# A nanobody interface with Pseudomonas valyl-tRNA synthetase

A tryptophan on a helix, just beyond a short strand, was the most distinctive residue of this site on Pseudomonas valyl-tRNA synthetase. The binder was a 125-residue nanobody, numbered here sequentially along its chain, as is the target.

Target sequence: MKIKMASVVLAGASLITCTNAWSWYMKGETVRFSAQEWSYCKAGATDAAAIMYSRQMGTPLEYPYDAYTDTHKKMRAKFIEMAEGYPIESTKEKKMEVAEKFTADMQRGCLMYLKAVQPESFAE

Starting nanobody: EVQLLESGGGEVQPGGSLRLSCAASGFTSESDVNSWYRQAPGKQREWVSTIVDPGYEFYAESVKGRFTISRDNAKNTLYLQMSSLRAEDTAVYYCAKYGVHIDFEGYEIHLSTYWGQGTLVTVKP

Predicted starting complex, target first:
Amino acid sequence: MKIKMASVVLAGASLITCTNAWSWYMKGETVRFSAQEWSYCKAGATDAAAIMYSRQMGTPLEYPYDAYTDTHKKMRAKFIEMAEGYPIESTKEKKMEVAEKFTADMQRGCLMYLKAVQPESFAE
Amino acid sequence: EVQLLESGGGEVQPGGSLRLSCAASGFTSESDVNSWYRQAPGKQREWVSTIVDPGYEFYAESVKGRFTISRDNAKNTLYLQMSSLRAEDTAVYYCAKYGVHIDFEGYEIHLSTYWGQGTLVTVKP
């Protein structure tokens, strides 16, 4: 399988976006993500859940051993900012519902971001 | 059936501004993901900008700082505010609407994708 490099600029020797077999591809109307892409957004979704739970319950958000990459920390920072757009709910049941919704919203945004900015994998 | 109609294209001088609209009809539900694409003569269609509910926005590097995507859910209308326009922005602009379903076990999402017919933006030399 060859990775098609048309329309993609390799800025700063970015091996993630242009040369890897880890990029998404179209399968009809389905977008199939690589395991690495999926894991990246799944880790983001885990952070999103923690962020919204912290906001809803009023508890401090803590990361005792934060081994995430700088790119992943930037996504986390964006999620913290976006969490401010969700209301703090009044009951535990509604607090959990908004946390689940926020988690799904952030995972969807992450996956659509990757599709938009990373080149489609050349699947020949 | 979803129908998308772009408007707001036209001729403009370099440095000028235009606001594109994309009105959706044929259903009343909000879209999860809305995007703008453009295609210049003889070139491949390129991604311009995307907005994802609840308002997460991202932009192609070539338009960042100059274009702003927005959405009015009450009017079911997507906007692209373009400023500081350049000759290289000359293209047919298309809106796209995606319904998105995440398959958590399949490493995939299922898209229901709809395209508009396009609106021409010409930045005069």

Every structure and binding outcome below was computed, and none was measured. In the starting model, the nanobody's CDR3 loop ran along target residues E29 to F33 and reached the tryptophan, W38, while CDR1 and CDR2 faced neighbouring helices. Each step modified the best design so far, called the incumbent, and substitutions were carried forward only where stated.

## The CDR3 loop

The first step, I102->Y, replaced a binder isoleucine that lay against target W38 and R108. The prediction read as a large loss in affinity. The variant could not be placed reliably on the target, so there were no contacts to interpret, although the tyrosine may have been too bulky.

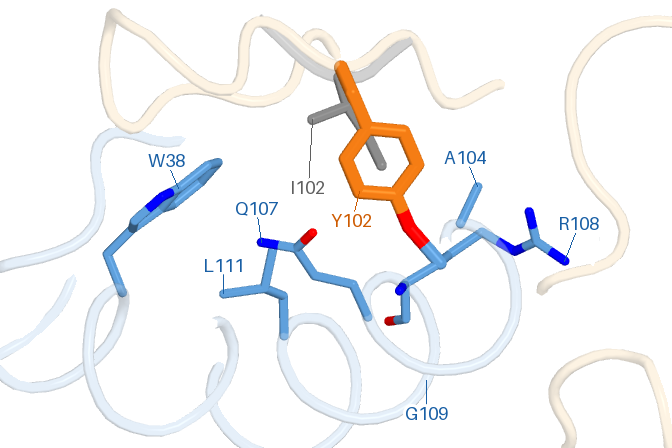
I102->Y is shown with the old side chain in gray, the new one in orange, and target residues including W38, Q107 and R108 in blue. In every panel, a dashed line is a polar contact in that particular model; a bond that most other predictions lack is treated as absent in the text.

Binder I109, changed in I109->L, paired its backbone with target V31 and touched V31 and F33. With leucine in place, the nanobody was expected to grip about as tightly as the incumbent. Leucine preserved these contacts and also reached target L111 and M112, suggesting that either aliphatic shape fitted.

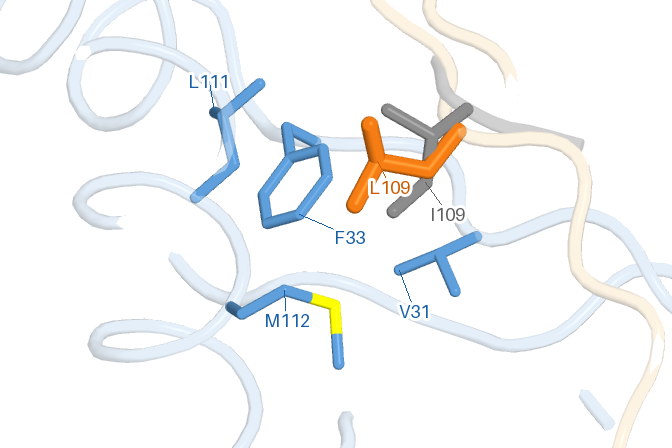
I109->L is shown with target V31, F33, L111 and M112.

The substitution F104->D exchanged a binder ring resting on target Q107 for a small acid. Its predicted effect was to improve binding greatly, and the variant became the incumbent. The aspartate lay against target W38, hydrogen-bonded to W38 and Q107, and formed a salt bridge with K42. A carboxylate probably suited this cluster of hydrogen-bond donors, which phenylalanine could not satisfy.

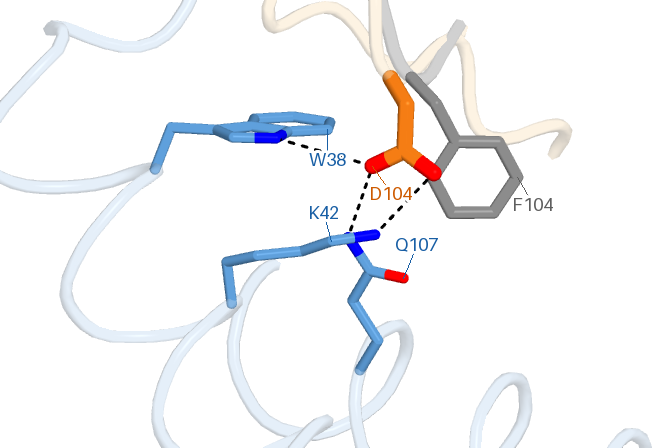
F104->D is shown with target W38, K42 and Q107.

The next step combined G106->W and H110->N. Binder G106 had made a backbone hydrogen bond to target R32, and H110 had touched and hydrogen-bonded to target T30. Compared with the incumbent, the variant showed a loss of computed affinity. The asparagine kept the bond to T30, but the tryptophan only grazed R32, without the backbone bond. The loop may have needed glycine's flexibility, although neither substitution was tested alone.

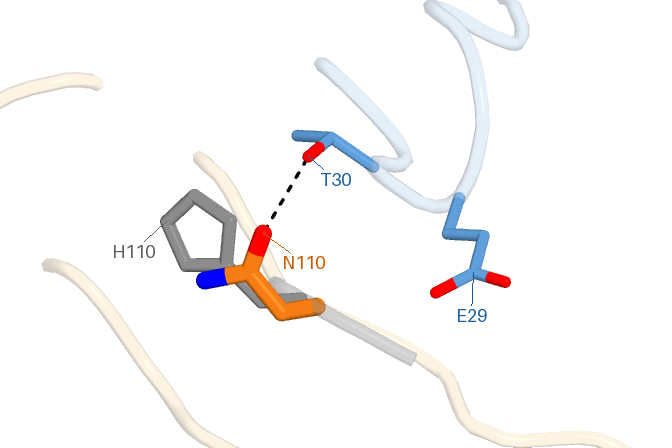
H110->N is shown with target E29 and T30.

## CDR2 and the target strand

In CDR2, F58->Y added a hydroxyl to a binder ring that leaned on target Y113. The modelled interface was worse than the incumbent's. The tyrosine kept that contact and gained a hydrogen bond to the backbone of target G109, while binder D53 lost its backbone bond to target R108. This exchange did not clearly explain the result.

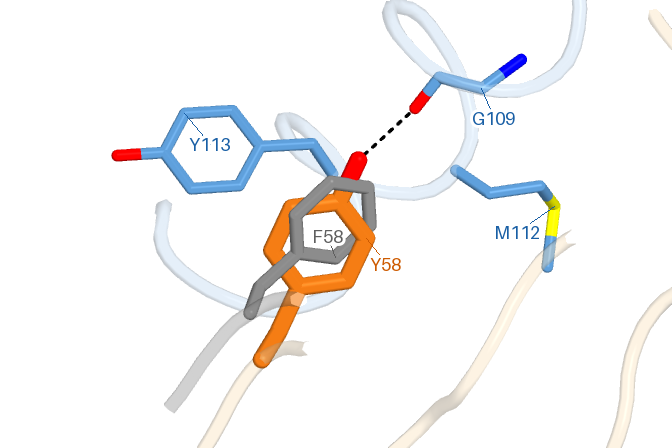
F58->Y is shown with target G109, M112 and Y113.

In CDR3, E108->F replaced a binder glutamate that lay across target T30 and R32 and formed a salt bridge with the arginine. Here, predicted binding became far worse. Phenylalanine still touched both residues, but the salt bridge was gone, as was the bond from binder G106 to R32. Packing alone apparently could not replace the complementary charge.

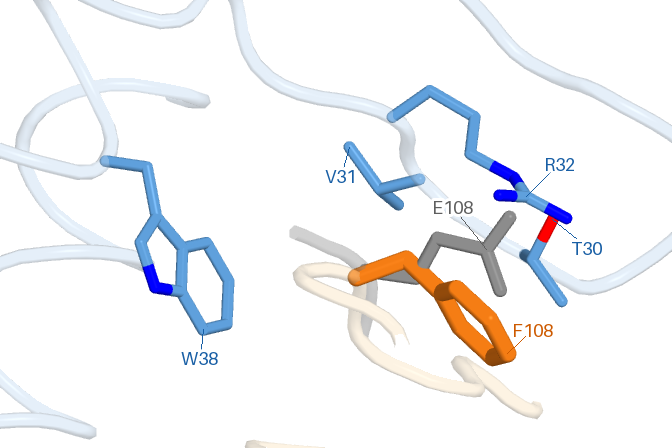
E108->F is shown with target T30, V31, R32 and W38.

The substitutions G55->T and E57->S came together in CDR2, where G55 had only brushed target M82 and E57 had no consistent partner. The prediction pointed to a gain in affinity, and both were carried forward. Binder T55 hydrogen-bonded to the backbone of M82, S57 remained free, and Y56 reached target M106. A few contacts lapsed, including the bond from binder D53 to target R108. The loop may have settled more favorably, but the credit could not be assigned to either substitution.

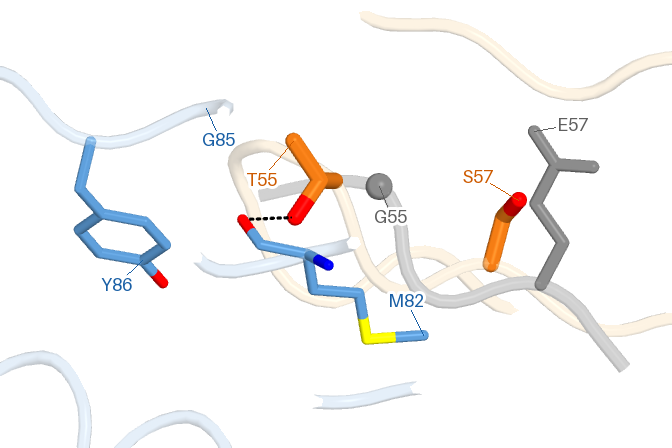
G55->T and E57->S are shown with target M82, G85 and Y86.

## CDR1 and the tip of CDR3

Another step paired D32->A with Y107->N. Binder D32 had formed a salt bridge with target R108, close to the like charge of target D105. Binder Y107 had paired its backbone with target F33 and rested on A35 and W38. Once both changes were made, the nanobody was expected to hold far more loosely than the incumbent. Neither new residue kept a stable contact, the binder shifted, and its D104 lost the hydrogen bond to W38. Either substitution could have contributed.

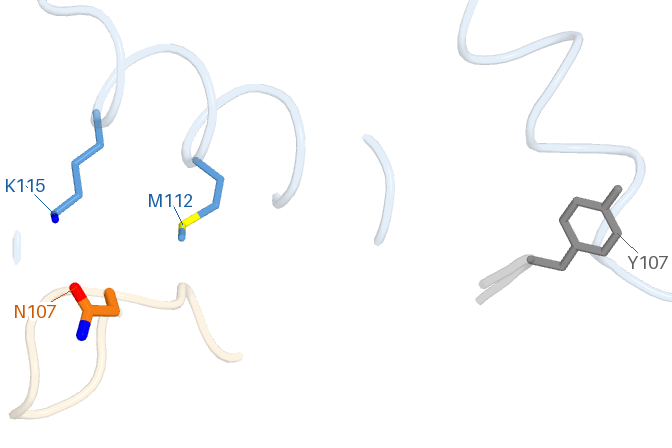
Y107->N is shown with target M112 and K115, the earlier binder being superimposed on the new pose.

In CDR1, N34->M altered a residue with no persistent target contact. It did essentially nothing to predicted binding. Methionine also found no partner, which probably explained the tolerance. Elsewhere, binder D53 gained a backbone bond to target Y86, and binder D32 lost both its salt bridge and its proximity to target D105.

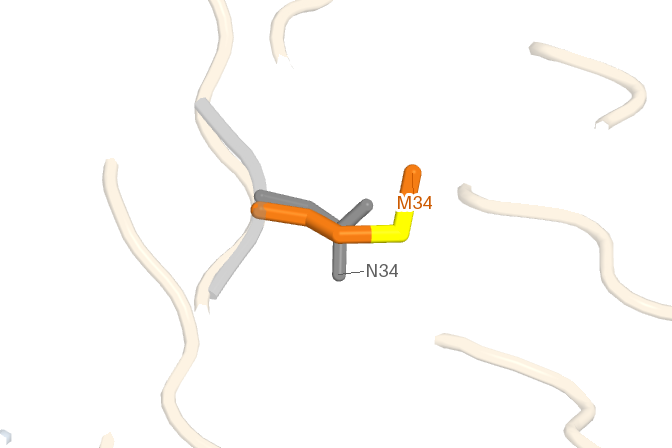
N34->M is shown with no target residue near enough to draw.

The substitution D103->E lengthened a CDR3 acid that only skimmed target W38. Relative to the incumbent, the variant showed about the same computed affinity. Glutamate made equally marginal contact, as might be expected of a conservative change at the rim of the interface.

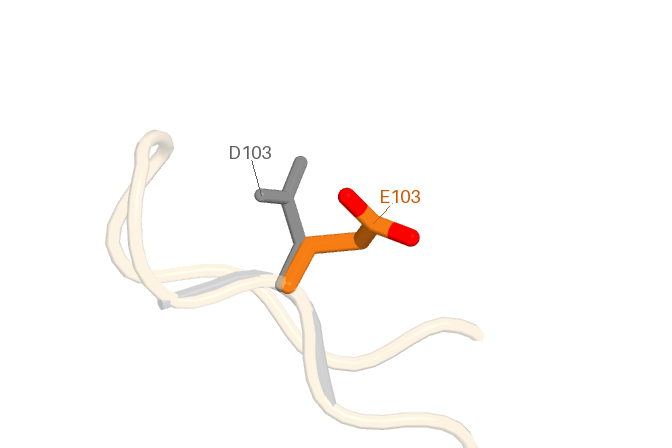
D103->E is shown with no target residue in drawing range.

With Y107->G, the binder gave up the ring that covered target A35 and W38. The interface was predicted to be worse than the incumbent's. The backbone bond to target F33 survived, but the ring's packing vanished, binder D104 lost its hydrogen bond to W38, and binder I109 no longer touched W38. The tyrosine seemed to help organize its neighbours around the tryptophan.

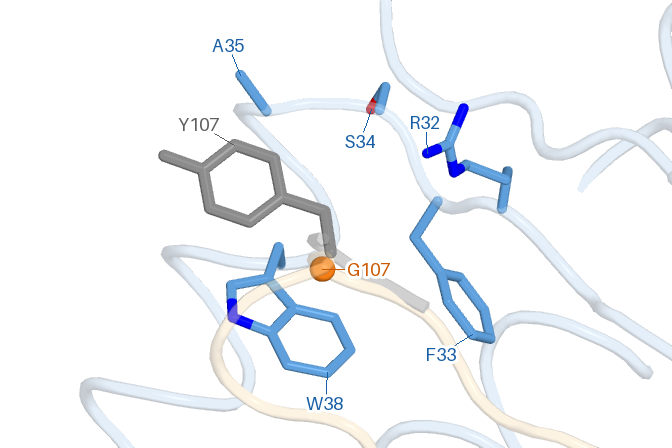
Y107->G is shown with target residues including F33, A35 and W38.

The substitution Y107->L put a branched aliphatic group in place of the same ring beside target A35 and W38. In this case, modelled binding became far worse. Leucine touched W38 but lost both A35 and the backbone bond to target F33, and binder D104 lost its bond to target Q107. Both variants that broke the F33 pairing fared worse than the glycine variant, suggesting that backbone alignment mattered in addition to packing.

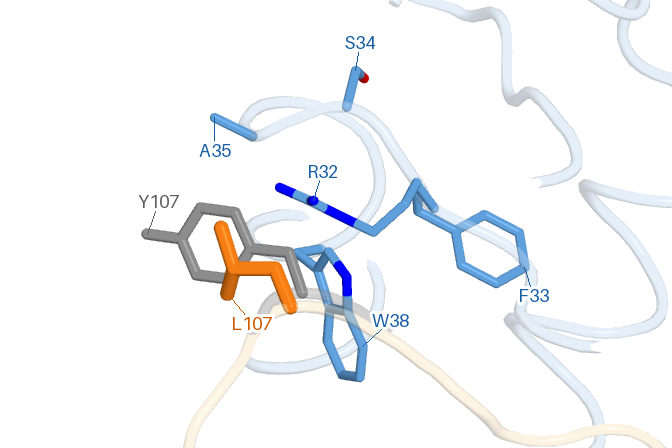
Y107->L is shown with target R32, F33, S34, A35 and W38.

## Against the target helices

In CDR2, D53->T replaced an aspartate that by then made only glancing contact with target Y86 and D105. The prediction indicated a gain in affinity, and the variant became the incumbent. Threonine settled against D105, and binder I102 regained contact with target L111. Removing a negative charge near a target acid plausibly eased repulsion. Binder D32 also ceased to sit near D105 and lost its salt bridge with target R108, so that bridge appeared dispensable.

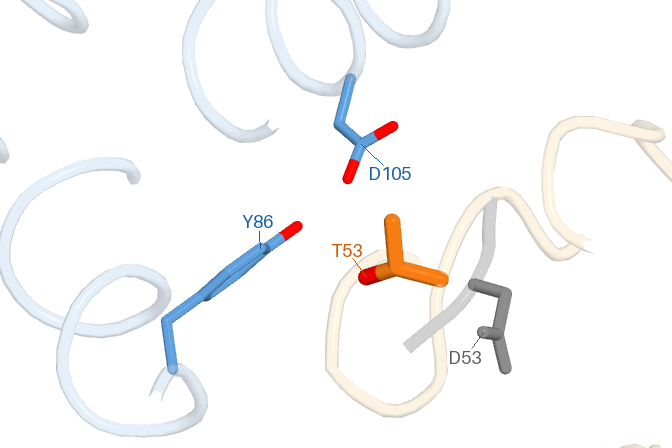
D53->T is shown with target Y86 and D105.

The substitution Y56->T shortened a binder side chain that touched target F79, M82, M106 and G109 and hydrogen-bonded to the backbone of G109 and C110. After this change, the expected grip was looser than the incumbent's. Threonine reached only M82. It retained a hydroxyl but was probably too short to span the hydrophobic patch and meet the helix backbone.

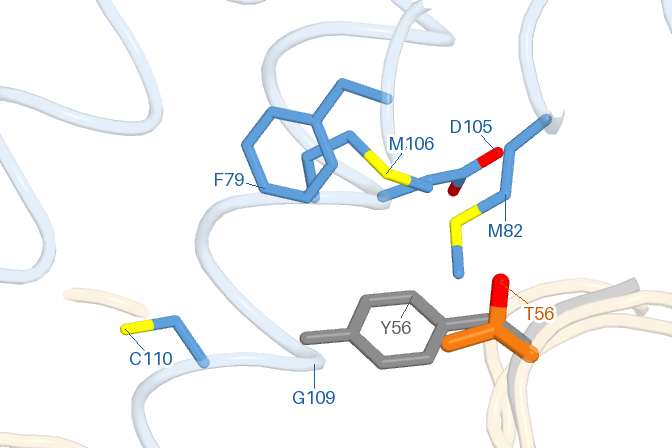
Y56->T is shown with target residues including F79, M82, M106, G109 and C110.

In CDR3, V100->D and I102->W were made together. Binder V100 had rested on target R108, and I102 on target W38, Q107, R108 and L111. The pair's predicted effect was to reduce binding sharply. The aspartate scarcely met R108 despite its opposite charge, the new tryptophan lacked the W38 contact, and binder D104 lost its bond to Q107. Crowding at position 102 would agree with the earlier tyrosine result, although the aspartate may have shared the blame.

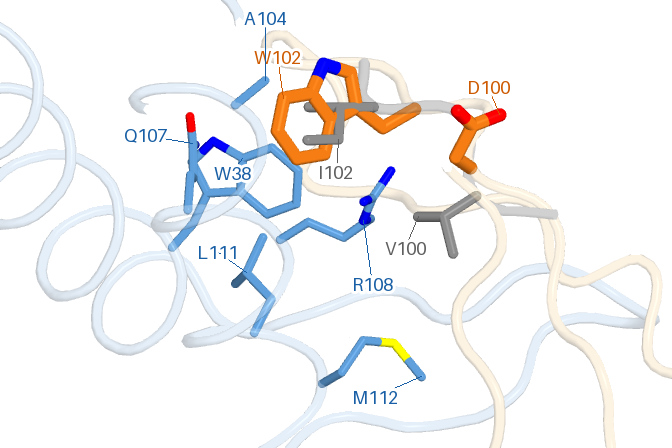
V100->D and I102->W are shown with target residues including W38, Q107, R108 and L111.

## The whole interface

The best design carried D53->T, G55->T, E57->S and F104->D. It was predicted to bind far better than the start, and its interface was modelled with confidence.

Final nanobody: EVQLLESGGGEVQPGGSLRLSCAASGFTSESDVNSWYRQAPGKQREWVSTIVTPTYSFYAESVKGRFTISRDNAKNTLYLQMSSLRAEDTAVYYCAKYGVHIDDEGYEIHLSTYWGQGTLVTVKP

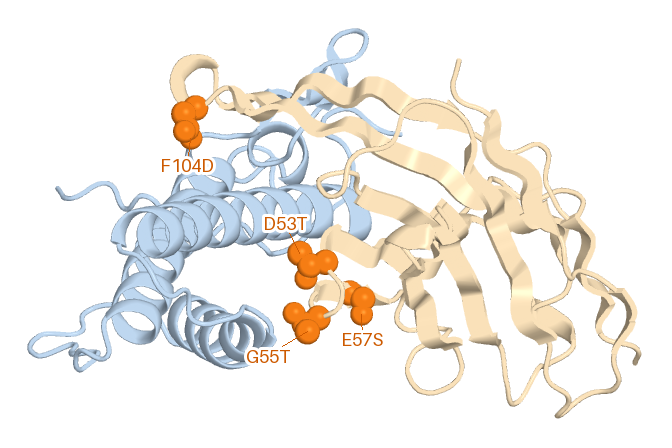
The final complex is shown with the target in pale blue, the binder in pale orange, and side chains that differ from the start as orange spheres.

The predictions favored a CDR3 whose backbone at positions 107, 109 and 111 paired with target F33, V31 and E29. Around target W38, they favored a binder with isoleucine at 102, tyrosine at 107, and an aspartate at 104 that also reached target K42 and Q107. Along the strand, they preferred glutamate at binder position 108, opposite target R32, and accepted isoleucine or leucine at 109.

In CDR2, the models favored neutral threonine at 53, tyrosine at 56, phenylalanine at 58, and T55 with S57 as a pair. They argued against large aromatics at binder position 102, smaller side chains at 56 or 107, hydrophobic rings in place of the acids at 104 and 108, and the combination of W106 with N110.